Researcher: The target is Protein ApaG: MRRRRGSDSAAYEARTRDIVVRVFPTYAAEESSPEQGLYLWSYTVEIENHGEETVTLIARRWTITDGFNRVNEVEGSGVVGEQPELKPREAFRYVSNCPLPTPSGAMRGSYQMVTDAGDLFDVAIPEFSLHLPGAAMKLN

The starting nanobody is: QVQLVESGGGLVQAGGSLRLSCAASGFTVSEYFMAWYRQAPGKEREWVAAIIIDGGRPKYADSVKGRFTISRDNAKNTVYLQMNSLKPEDTAVYYCYVYADREYWGQGTQVTVSA

Co-folded model of the target and the binder:
């Protein structure tokens, strides 16, 4: 699971079976309060069904790591109050938020899906980084 | 702690009816995807019916459409499977399923349909 090569956008992508998940994180400066230890990101998720079966997203699981390597896990039914059904070639897009106590971190996870034939499977969410705008990533 | 307790299985003659119950605790049945699966001896587990939170609209495997009805009673925190016009090929262990913080399965209830 990795960032797309040759793009300067913050698009992150993963494919499981015929399901493609893309994530677009954006720092929400106007909703953040760094002096109070609040750094907020908005992230847009696009989920595309390139298969021939209808799938339903039934649950989500997130692993969130902050800049001190503290790990938070979040699970829940559906996304944004819905359990979206994606017919062949359909897509679903939603926006959600991630608050951190640090100016950097990472998120990864999975969606739990079911086909109309009752086949249960997990769909990977690509790991993506949360950083302030213009900050250089230190790789050392 | 999430628990699922199935009941209502038994022996029934072909053409008869049974109602399975799945009493749930540790979560609210109306807020999660819930389903019934079944497994006959020597066969893979197969989906039977499901109910989702959006609109509560049920879905059914083709083999049971028109004969089985999934429903829920939010006051009793219970999901039901009404099985009518039972056939010998419906003989199986029936499992209740929920996806909450992870997947959970009940221990199953045996349904046996005699010719």
């Amino acid at each position: 699971m990795r960032r797309r090569r040759g793009s300067d956008s913050a698009a992150y992508e993963a494919r499981t079976r015929d399901i493609v998940v893309r994530v677009f994180p954006t720092y929400a400066a106007e909703e953040s309060s760094p002096e109070q230890g609040l750094y907020l990101w908005s992230y847009t998720v696009e989920i595309e069904n390139h298969g021939e079966e209808t799938v339903t997203l039934i649950a989500r699981r997130w692993t969130i790591t902050d800049g001190f390597n503290r790990v938070n896990e979040v699970e829940g039914s559906g996304v944004v109050g819905e359990q979206p059904e994606l017919k062949p070639r359909e897509a679903f897009r939603y926006v959600s938020n991630c608050p951190l106590p640090t100016p950097s971190g990472a998120m990864r996870g999975s969606y739990q899906m079911v086909t109309d034939a009752g086949d249960l499977f997990d769909v990977a969410i690509p790991e993506f980084s949360l950083h302030l705008p213009g900050a250089a990533m230190k790789l050392n | 702690q999430v628990q699922l307790v199935e009941s209502g299985g038994g022996l029934v003659q072909a053409g008869g009816s049974l109602r399975l119950s799945c009493a749930a605790s540790g979560f609210t049945v109306s807020e999660y995807f819930m389903a019934w699966y079944r497994q006959a001896p020597g066969k893979e587990r197969e989906w039977v019916a499901a109910i989702i939170i959006d609109g509560g609209r049920p879905k059914y495997a083709d083999s049971v459409k028109g004969r089985f009805t999934i429903s829920r009673d939010n006051a009793k925190n219970t999901v039901y499977l009404q099985m009518n016009s039972l056939k010998p090929e419906d003989t199986a262990v029936y499992y209740c399923y929920v996806y909450a913080d992870r997947e959970y399965w009940g221990q199953g209830t045996q349904v046996t349909v005699s010719a």

Modeller: Every structure and binding effect here is computed, not measured.

Researcher: Numbering sequentially along each chain, the nanobody's Tyr32 in CDR1 rests against target Ser77. Its Tyr99 in CDR3 contacts target Ile58, Ala59 and Gln112 and hydrogen-bonds to Arg61 and Gln112. Does Y32F with Y99F damage binding?

Modeller: It does; predicted binding suffers badly, and no reliable pose emerges. Both hydroxyls go at once, so neither can be singled out.

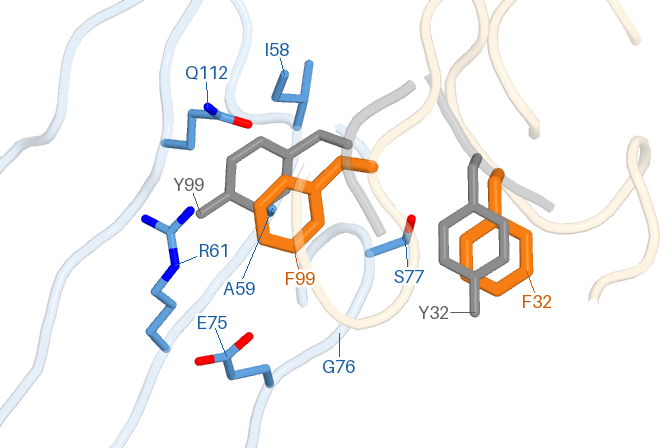
Y32F and Y99F near target Ile58, Arg61, Ser77 and Gln112, with old side chains gray, new ones orange and target residues blue. Dashes in these pictures mark polar contacts in a single prediction; a bond that most other predictions lack is treated as absent in the text.

Researcher: Is Y99Q, replacing that same Tyr99 alone, worth pursuing?

Modeller: No, it is predicted to bind far worse, with no settled pose. Glutamine can hydrogen-bond, but probably cannot replace the ring against target Ile58 and Ala59.

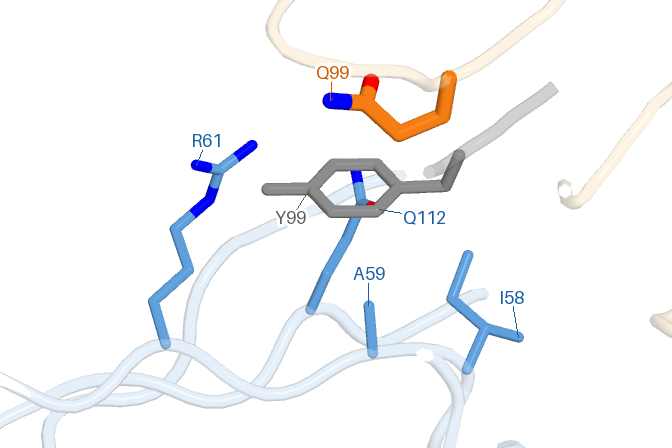
Y99Q beside target Ile58, Ala59, Arg61 and Gln112.

Researcher: In CDR1, Phe33 lies against target Ile58 and Val114. How would you classify F33Y's effect on binding?

Modeller: Greatly increased, by prediction, so this becomes the working design. Tyr33 keeps both contacts. Target Leu120 now meets the nanobody's Tyr99 and Glu103 instead of Tyr37 and Tyr97, and Tyr32 eases away from target Ser77. The added hydroxyl has no evident partner, leaving the size of the gain unexplained.

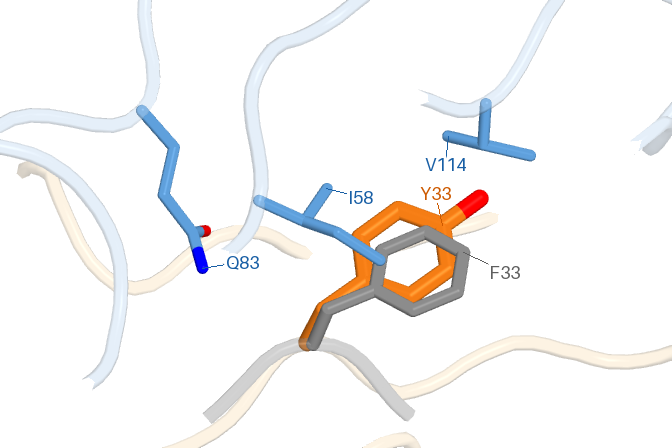
F33Y beside target Ile58, Gln83 and Val114.

Researcher: Tyr32 now only grazes target Ser77, while Tyr99 touches Ile58, Ala59, Gln112 and Leu120 and bonds to Arg61. Would you anticipate weaker binding from Y32N with Y99R?

Modeller: Yes, much weaker binding is anticipated. Asn32 and Arg99 hydrogen-bond to target Ser77 and Gln112 respectively, but position 99 loses Arg61 and Leu120, and three backbone hydrogen bonds disappear elsewhere. A positive charge near target Arg61 may contribute.

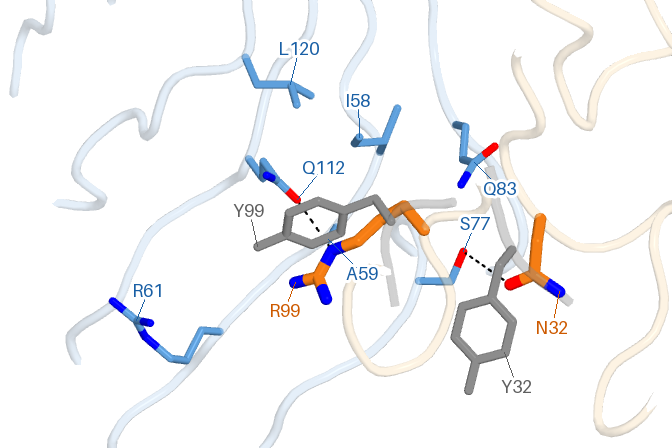
Y32N and Y99R near target Ile58, Arg61, Ser77 and Gln112.

Researcher: Does Y32N alone, at that light contact with target Ser77, damage binding?

Modeller: It does; predicted binding drops sharply. Asn32 gains a hydrogen bond to Ser77, but the nanobody's Tyr99 and Glu103 leave target Leu120, which meets Tyr97 instead. The tyrosine ring may support the shape of CDR1.

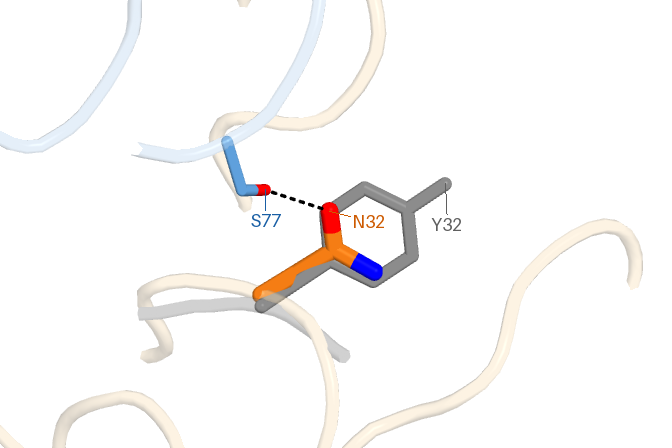
Y32N beside target Ser77.

Researcher: Tyr33 covers target Ile58 and Val114. Is Y33L worth pursuing?

Modeller: No, its computed binding is far worse, without a dependable pose. Leucine is hydrophobic too, so the site seems to need the reach or flat face of a ring.

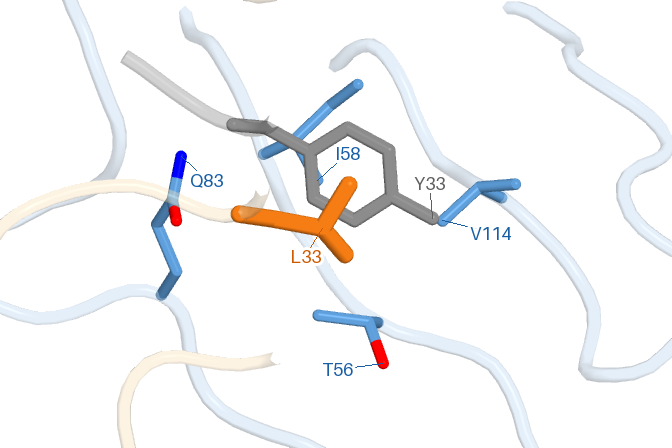
Y33L beside target Thr56, Ile58, Gln83 and Val114.

Researcher: Lys59 in CDR2 forms salt bridges with target Glu85 and Asp116. Does K59Y increase binding, decrease it or leave it unchanged?

Modeller: Predicted binding is greatly decreased, and the candidate finds no convincing placement. Neutral tyrosine cannot balance those two acidic side chains, which is the likely cause.

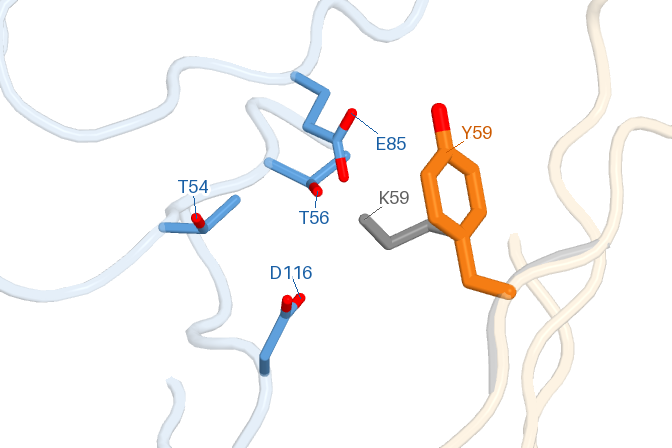
K59Y, laid onto the earlier design's pose, near target Glu85 and Asp116.

Researcher: The backbone of Glu31 in CDR1 bonds to target Ser77, and Glu103 in CDR3 leans on Leu120. Should E31G with E103D bind less well?

Modeller: Yes, weaker binding is expected. Gly31 keeps the backbone bond, but Asp103 makes no lasting contact. The nanobody's Tyr99 also loses target Leu120, although Tyr97 picks it up and Ile53 gains Glu82. Aspartate's shorter reach or glycine's flexibility could be responsible.

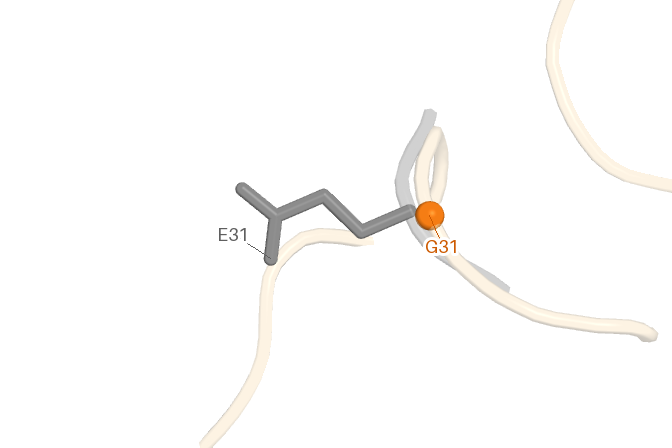
E31G, with no target residue close enough to be drawn.

Researcher: Back at Tyr33, over target Ile58 and Val114, does Y33D harm binding?

Modeller: It does, severely in the prediction, and no trustworthy pose remains. A short, charged side chain is probably a poor match for two hydrophobic residues.

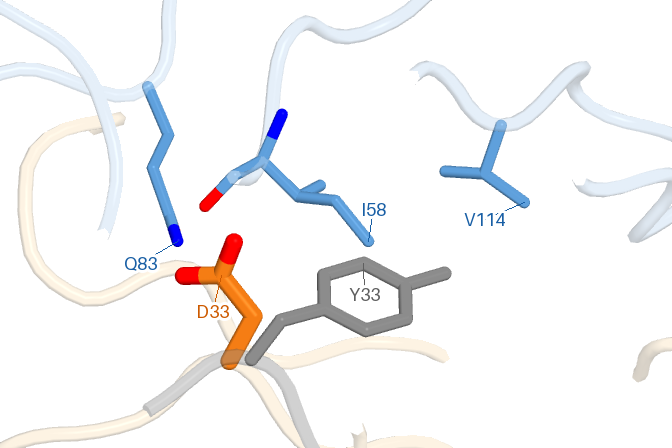
Y33D, laid onto the earlier design's pose, near target Ile58, Gln83 and Val114.

Researcher: Ile52 in CDR2 only brushes target Thr56 and Gln83. Is I52Q worth pursuing?

Modeller: No, it is predicted to bind worse. Gln52 hydrogen-bonds to Thr56, but the pose shifts. New contacts form, yet the nanobody's Glu31 and Ile53 lose their backbone bonds, and Tyr99 loses target Leu120. The gains apparently do not repay the disruption.

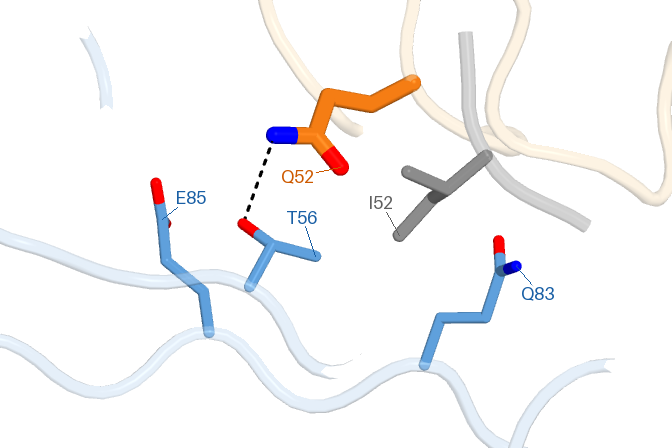
I52Q beside target Thr56, Gln83 and Glu85.

Researcher: How would you classify Y99F alone, given Tyr99's bond to target Arg61 and its packing from Ile58 to Leu120?

Modeller: Computed binding is greatly decreased, with no reliable pose. Only the hydroxyl is removed, which points to the Arg61 bond. Together with the glutamine result, this suggests that both ring and hydroxyl matter.

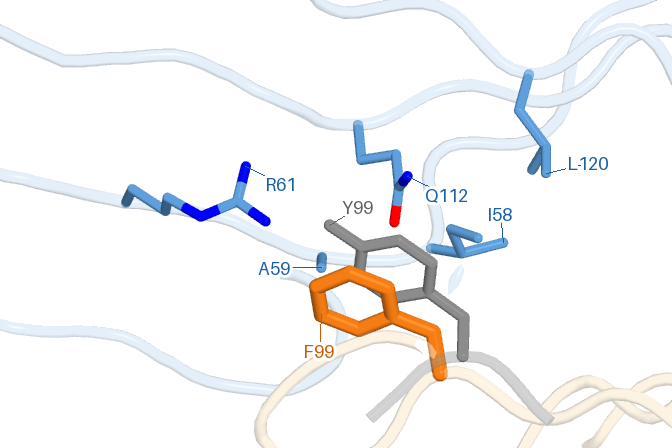
Y99F beside target Ile58, Ala59, Arg61, Gln112 and Leu120.

Researcher: Ile53 in CDR2 sits against target Gln83 and bonds to it through the backbone. Would you anticipate weaker binding from I53V?

Modeller: Yes, far weaker binding is anticipated. Val53 retains both interactions, while target Leu120 trades the nanobody's Tyr99 and Glu103 for Tyr97. The local contacts do not explain why one carbon costs so much.

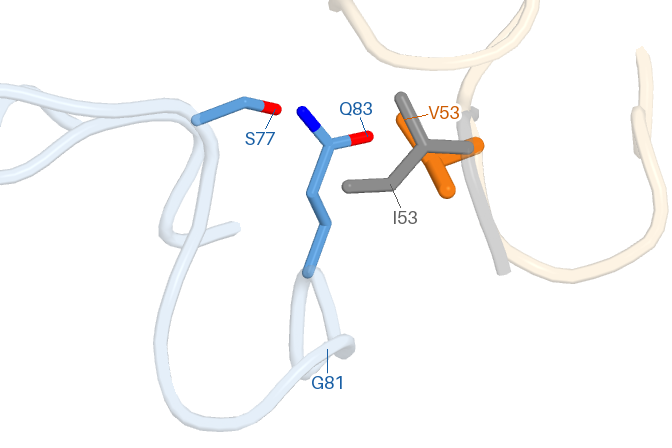
I53V beside target Ser77, Gly81 and Gln83.

Researcher: Tyr33 rests on target Ile58 and Val114, and Tyr97 in CDR3 scarcely reaches Leu120. Does Y33F with Y97N damage binding?

Modeller: It does; predicted binding falls steeply and the pose becomes uncertain. Y33F undoes the earlier gain, but the starting design held a pose with Phe33, so Y97N probably adds harm of its own.

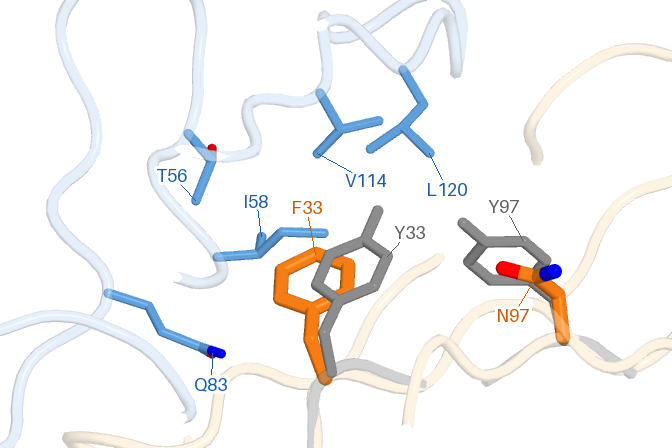
Y33F and Y97N, laid onto the earlier design's pose, near target Ile58, Val114 and Leu120.

Researcher: Is I52Y worth pursuing, where Ile52 just skims target Thr56 and Gln83?

Modeller: Yes, it is predicted to bind better and joins the working design. Tyr52 lies against target Thr56 and Ile58, and the nanobody's Lys59 now also packs against Asp116. The larger ring probably covers surface that isoleucine cannot reach.

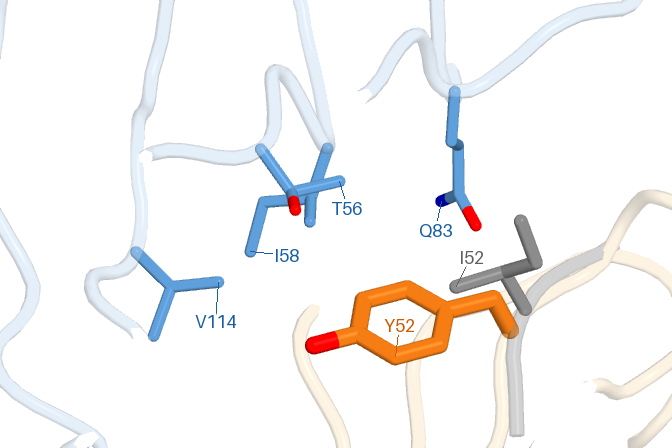
I52Y beside target Thr56, Ile58, Gln83 and Val114.

Researcher: Arg102 in CDR3 has only a marginal contact with target Arg61. How would you classify R102G?

Modeller: Predicted binding is essentially unchanged, so the working design keeps Arg102. Gly102 is just as peripheral, suggesting the side chain contributes little.

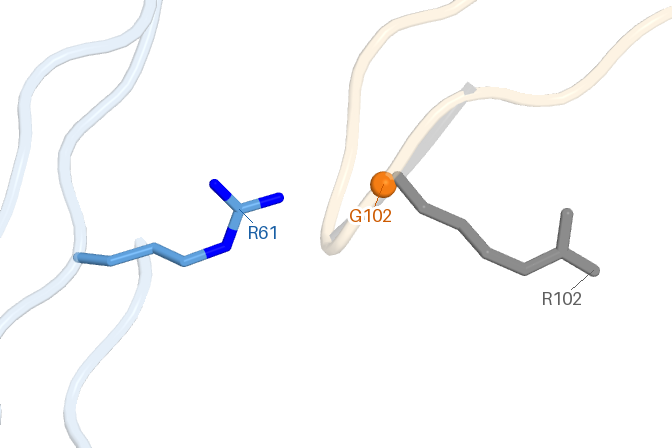
R102G beside target Arg61.

Researcher: Tyr52 contacts target Thr56 and Ile58, and Arg102 still grazes Arg61. Would you anticipate weaker binding from Y52F with R102G?

Modeller: No, I would anticipate better binding, and both substitutions are kept. Phe52 preserves the packing, and Gly102 remains marginal. Since R102G alone is about neutral, Y52F probably supplies the gain, perhaps because a hydroxyl is unfavorable against this partly hydrophobic surface.

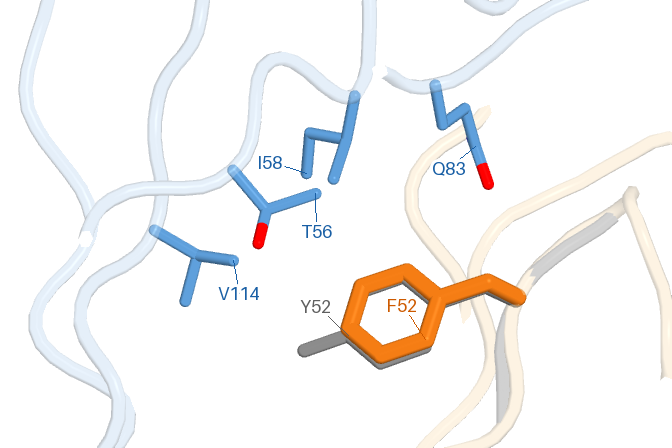
Y52F beside target Thr56, Ile58, Gln83 and Val114.

Researcher: Which design is best overall?

Modeller: The one carrying F33Y, I52F and R102G. It has a confidently modelled interface and is predicted to bind far better than the start.

Its sequence is: QVQLVESGGGLVQAGGSLRLSCAASGFTVSEYYMAWYRQAPGKEREWVAAIFIDGGRPKYADSVKGRFTISRDNAKNTVYLQMNSLKPEDTAVYYCYVYADGEYWGQGTQVTVSA

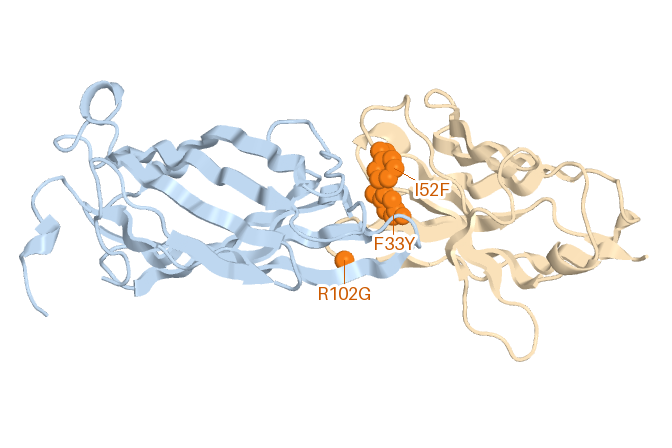
The whole final complex, with the target pale blue, the nanobody pale orange and side chains that differ from the start as orange spheres.

Researcher: What does this target want from a binder?

Modeller: The predictions favor three aromatic rings around target Ile58. Tyrosine at binder position 33 also covers Val114, and phenylalanine at 52 covers Thr56. Tyrosine at 99 spans Ala59, Gln112 and Leu120 and hydrogen-bonds to Arg61. Hydroxyl preferences depend on the site: favored at 33 and 99, apparently better omitted at 52.

They also favor lysine at 59, facing target Glu85 and Asp116, isoleucine at 53 against Glu82 and Gln83, and keeping Tyr32. The framework's Tyr37 and Trp47, never varied, meet the target's Asp116 to Gly118 stretch, and the binder's Glu31 and Asp101 add backbone bonds to Ser77 and Arg61. Position 102 tolerates glycine.

Avoid removing the rings, the charge at 59 or bulk at 53. Be wary of trading a large side chain for a new hydrogen bond: Asn32 and Gln52 each make one, and each lowers predicted binding.